Biochemist: The target is subunit IIA of a PTS sugar transporter from a Verrucomicrobiota bacterium, possibly just one domain, and the binder is a 93-residue minibinder.

Target: MNRKAVELLRSATFISKLGAPSILDGIEKMLAAVAGNPAVLDLNSFRRAVLERQKMNPPFAPSGVAFPHARTDAVQALVVGVATLASPLPADAINIRLMFLIGIPKTATQEYLELMSFLTRNLRTPSAVEELCRITDKDQFLGALAAS

Starting binder: MSLVIEDDNVRVVFTFYKDDEEGDQVSLLLWAKEKGEDDWDFLAAERFSVKKFKEVKKVVRKFMKKVKGMKLKEIIKESKELQKEIRRIAKRR

Where is the site?

Structural biologist: It spans the target's helical Arg53, Tyr112, Leu113, Met116 and Thr120, strand residues His69 and Arg71, and loops including Met56, Asn57 and Ala61. The binder presents its sheet and second helix. All structures and binding outcomes here are computed predictions, not measurements.

Biochemist: What do serine 27 to threonine and serine 79 to threonine do in the binder?

Structural biologist: The predicted effect is positive, so this becomes the parent sequence. Position 27 still grazes target Arg124, while 79 loses its hydrogen bond to target Asn57. Binder Trp40 gains packing on target Thr109, but the contacts don't clearly explain the improvement or credit either substitution.

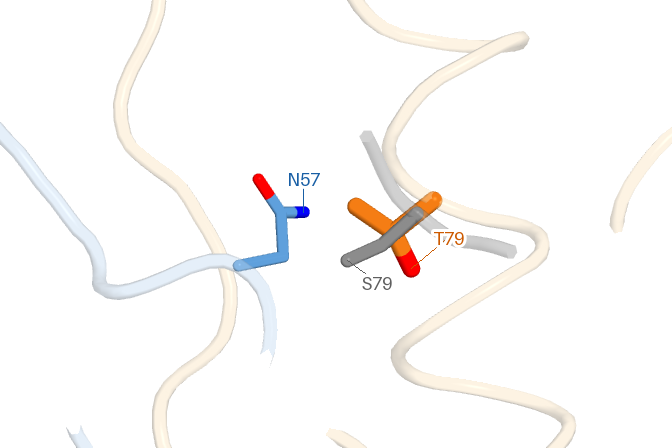
Serine 79 to threonine near target Asn57, with the old side chain gray, the new orange and target residues blue. In every panel, a dashed line is a polar contact in that particular model; a bond that most other predictions lack is treated as absent in the text.

Biochemist: And arginine 11 to tryptophan with lysine 80 to histidine?

Structural biologist: Computed binding goes down. Position 11 remains marginal, and His80, on the second helix, only brushes target Asn57, where lysine packed. Binder Phe42 also slips off target Tyr112. Either substitution could be responsible.

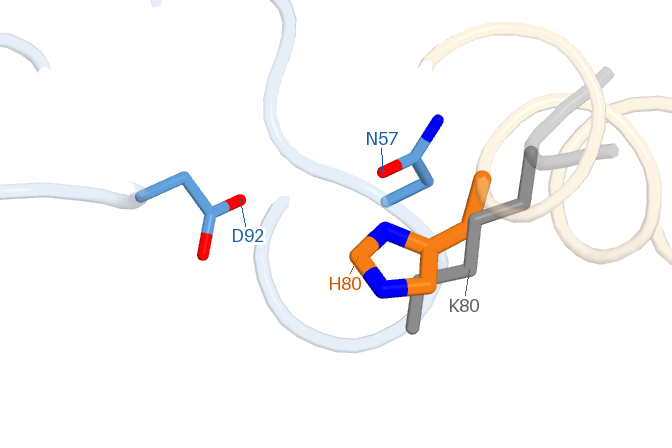
Lysine 80 to histidine, with target Asn57 and Asp92.

Biochemist: What about leucine 29 to lysine with lysine 80 to glutamate?

Structural biologist: The pair is predicted to destabilize the complex severely, and no reliable placement emerges. Leu29 lay against target Thr120, and Lys80 against target Asn57. Burying a charge at 29 or reversing one at 80 might be costly.

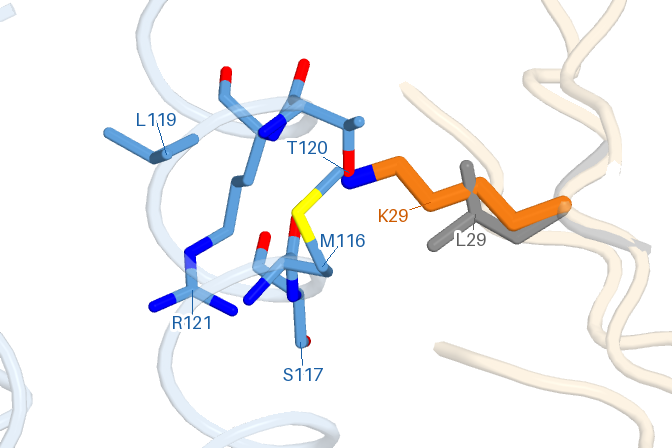
Leucine 29 to lysine, overlaid on the parent's pose, with target Met116, Ser117, Leu119, Thr120 and Arg121.

Biochemist: Phenylalanine 42 to leucine, in the fourth strand?

Structural biologist: Predicted binding is weaker. The ring packed against target Pro59, Phe67, Tyr112 and Met116. Leucine keeps the backbone hydrogen bonds but packs only on Pro59, so it seems too small for this hydrophobic pocket.

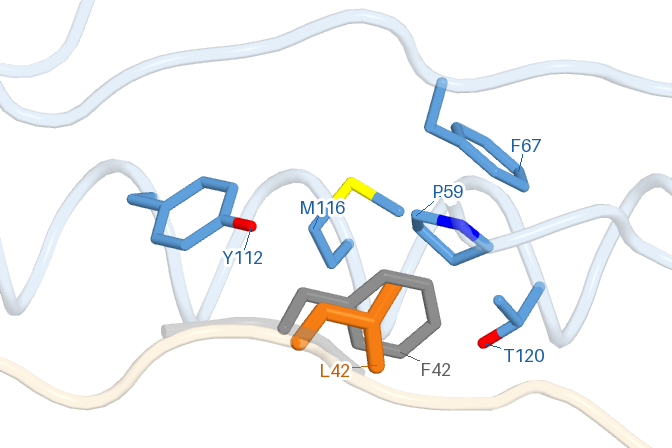
Phenylalanine 42 to leucine, with target Pro59, Phe67, Tyr112, Met116 and Thr120.

Biochemist: How does leucine 29 to tyrosine fare with aspartate 39 to serine?

Structural biologist: The predicted effect is negative. Tyr29 keeps the packing on target Thr120 and hydrogen-bonds to its backbone. In the loop, Ser39 rests on target Thr109, giving up aspartate's salt bridge, packing and backbone hydrogen bond with target Arg71. That loss may matter, though the substitutions can't be separated.

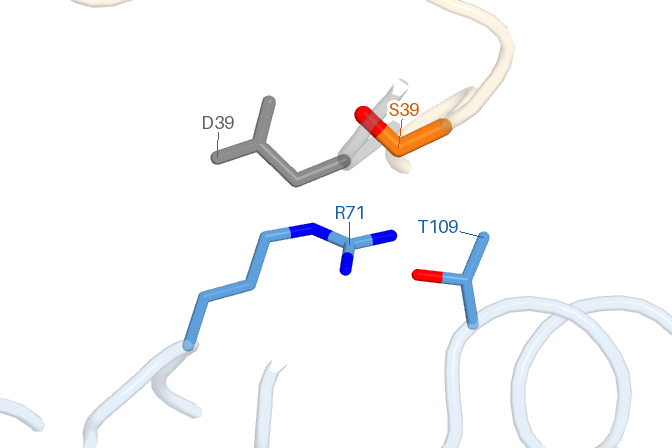
Aspartate 39 to serine, with target Arg71 and Thr109.

Biochemist: Isoleucine 76 to glutamine, on the second helix?

Structural biologist: Computed binding goes down sharply. Glutamine packs on target Arg53 and Met56 just as isoleucine did, so a polar amide probably suits their nonpolar stretches poorly.

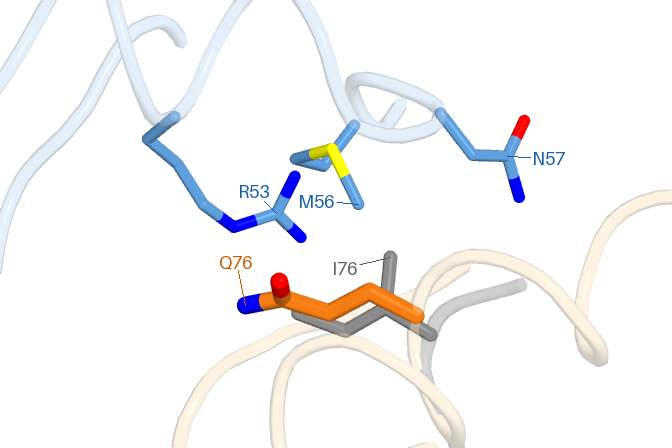
Isoleucine 76 to glutamine, with target Arg53, Met56 and Asn57.

Biochemist: Suppose the candidate has aspartate 39 to phenylalanine and aspartate 41 to glycine.

Structural biologist: Predicted binding is much weaker. Phe39 packs on target Arg71, Ile104, Thr109 and Tyr112, but cannot form a salt bridge. Gly41 forfeits the salt bridge to target Arg53 and the hydrogen bond to target His69. Stripping both acids from this basic patch plausibly outweighs the new packing.

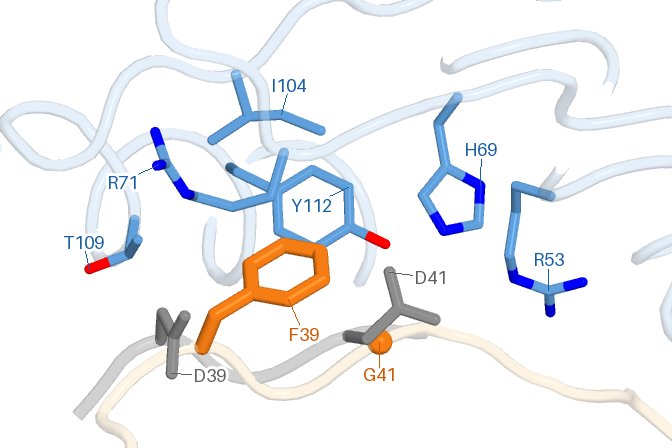
Aspartate 39 to phenylalanine and aspartate 41 to glycine, with target Arg53, His69, Arg71, Ile104, Thr109 and Tyr112.

Biochemist: And aspartate 39 to glutamine alone?

Structural biologist: Computed binding is essentially unchanged, and the parent sequence stays. Glutamine keeps the packing and backbone hydrogen bond with target Arg71, and adds hydrogen bonds to the backbone of target Ile104 and Pro105. Binder Asp41 takes over the salt bridge to Arg71, which may make the charge at 39 dispensable.

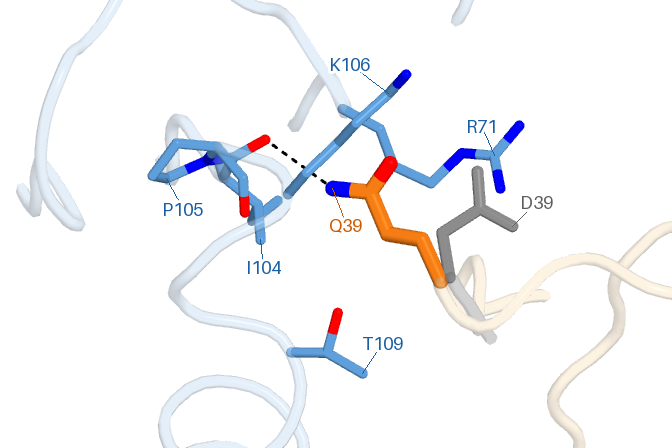
Aspartate 39 to glutamine, with target Arg71, Ile104, Pro105, Lys106 and Thr109.

Biochemist: What happens with leucine 43 to tyrosine?

Structural biologist: It is predicted to destabilize the complex greatly, leaving no trustworthy docked arrangement. This strand leucine only skimmed target Arg53, Asn57 and Pro59. Perhaps the larger ring doesn't fit, but the contacts can't establish that.

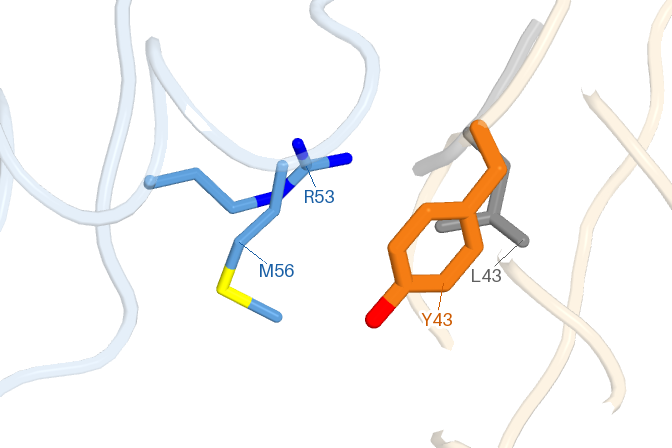
Leucine 43 to tyrosine, with target Arg53 and Met56.

Biochemist: Aspartate 19 to serine?

Structural biologist: The predicted effect is neutral, so it isn't retained. The loop aspartate hardly reached target Thr125, and serine makes no lasting contact, so there was apparently little to lose.

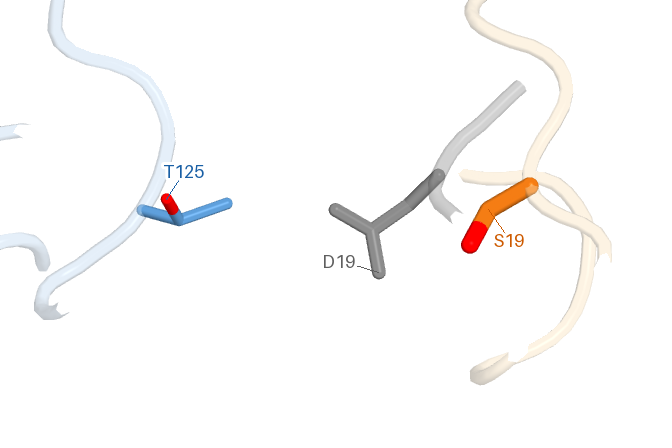
Aspartate 19 to serine, with target Thr125.

Biochemist: How about tryptophan 31 to tyrosine, in the third strand?

Structural biologist: Predicted binding is weaker. Tryptophan spanned target Tyr112, Leu113 and Met116, whereas tyrosine covers only Leu113. This hydrophobic helix face seems to need the broader ring.

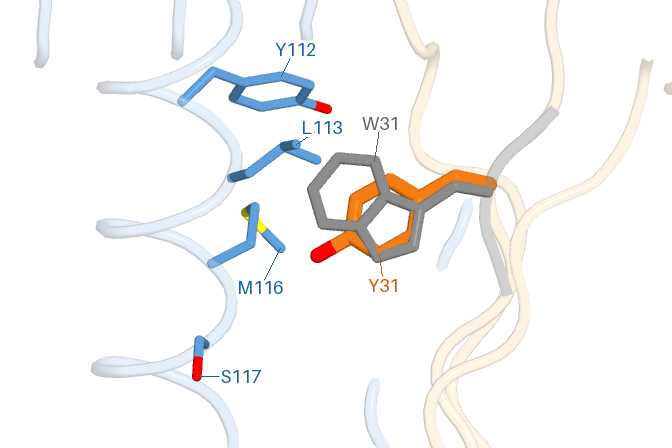
Tryptophan 31 to tyrosine, with target Tyr112, Leu113, Met116 and Ser117.

Biochemist: Isoleucine 76 to valine?

Structural biologist: Computed binding goes down. Valine is still nonpolar and holds on to target Met56, but it loses target Arg53, presumably by being a carbon shorter.

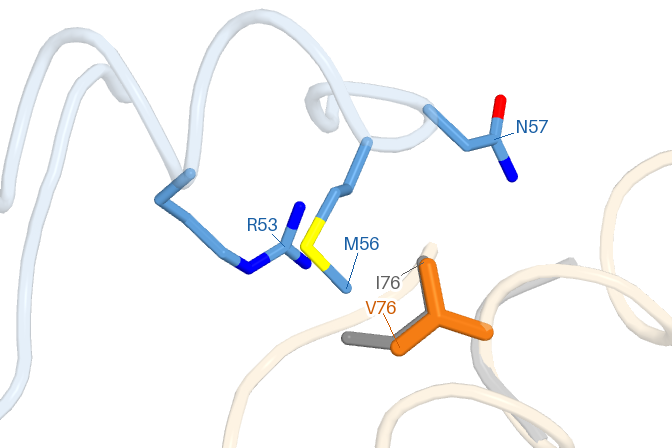
Isoleucine 76 to valine, with target Arg53, Met56 and Asn57.

Biochemist: And isoleucine 76 to tryptophan?

Structural biologist: The predicted effect is strongly negative. Packing on target Arg53 and Met56 persists, but binder Asp39 and Phe42 lose backbone hydrogen bonds to target Arg71 and Tyr112, respectively. The bulk may shift the binder. With glutamine and valine, this suggests that both size and nonpolar character matter here.

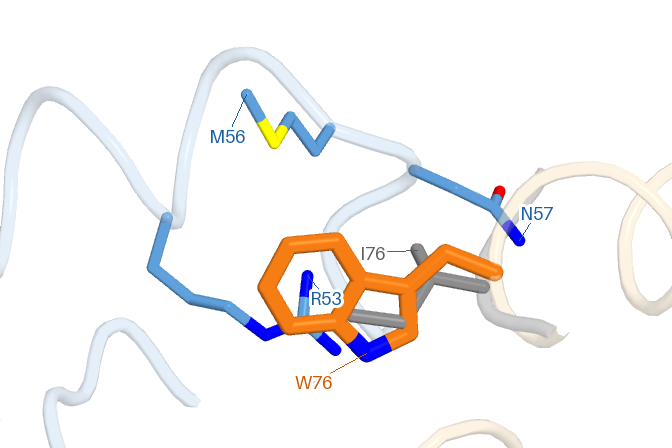
Isoleucine 76 to tryptophan, with target Arg53, Met56 and Asn57.

Biochemist: What does alanine 45 to isoleucine do?

Structural biologist: It is predicted to stabilize the complex, and this candidate becomes the parent sequence. From the fourth strand, alanine just grazed target Phe60, Ala61 and Pro62. Isoleucine packs on target Ala61 and Thr120, probably filling spare room between loop and helix. Binder Phe42 also gains a backbone hydrogen bond to target His69, while losing its packing on target Phe67.

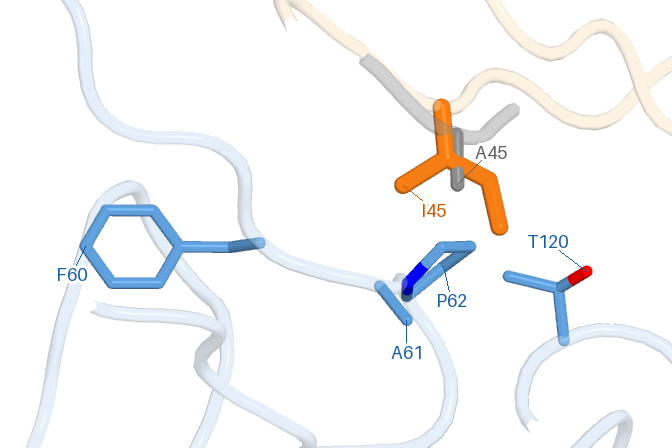
Alanine 45 to isoleucine, with target Phe60, Ala61, Pro62 and Thr120.

Biochemist: Aspartate 24 to asparagine with leucine 43 to isoleucine?

Structural biologist: Predicted binding is about the same, and neither is kept. Position 24 has no stable target contact either way. Ile43 lightly touches the target around Arg53 and Asn57, much as leucine did, so similar bulk appears tolerated.

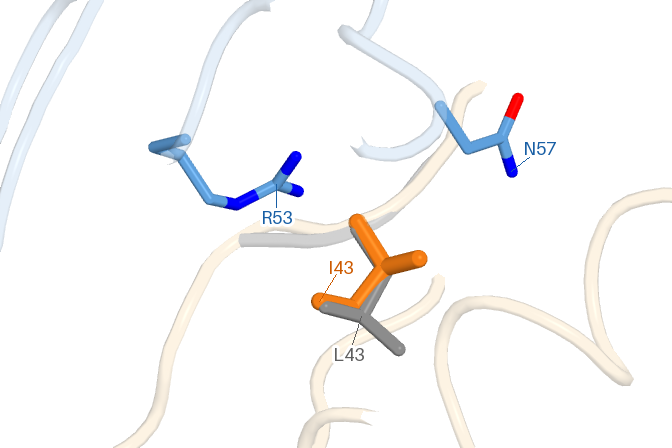
Leucine 43 to isoleucine, with target Arg53 and Asn57.

Biochemist: Lysine 77 to leucine with glutamate 78 to alanine?

Structural biologist: Computed binding holds level, so the parent sequence stands. Neither helix position had a persistent target contact. Leu77 now packs on target Met56 while Ala78 stays clear, so an added contact need not bring a net gain.

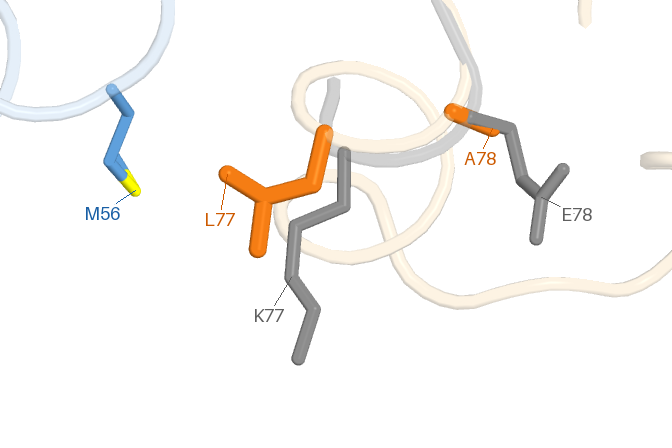
Lysine 77 to leucine and glutamate 78 to alanine, with target Met56.

Biochemist: Which design is best overall?

Structural biologist: The one carrying serine 27 to threonine, serine 79 to threonine and alanine 45 to isoleucine. Its predicted binding is much stronger than the starting binder's, and its interface is modelled with confidence.

Final binder: MSLVIEDDNVRVVFTFYKDDEEGDQVTLLLWAKEKGEDDWDFLAIERFSVKKFKEVKKVVRKFMKKVKGMKLKEIIKETKELQKEIRRIAKRR

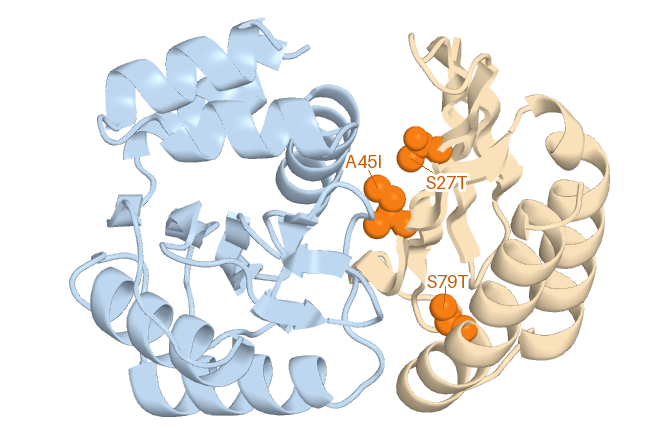
The final complex, target pale blue and binder pale orange, with side chains that differ from the start as orange spheres.

Biochemist: So what does this target want from a binder?

Structural biologist: The predictions favor large aromatics on the target's hydrophobic surface around Tyr112 and Met116, supplied by binder Trp31 and Phe42. They favor isoleucine at binder position 45, between target Ala61 and Thr120, and at 76, against target Arg53 and Met56. An acid at binder 41 suits target Arg53 and His69, although its removal was never examined alone, while 39 accepts aspartate or glutamine beside target Arg71. Binder Leu29 and Lys80 look worth keeping, on evidence from paired substitutions only.

The predictions argue against shrinking the aromatics at 31 and 42, removing the acids at 39 and 41 together, placing tyrosine at 43, or making 76 polar, smaller or much larger.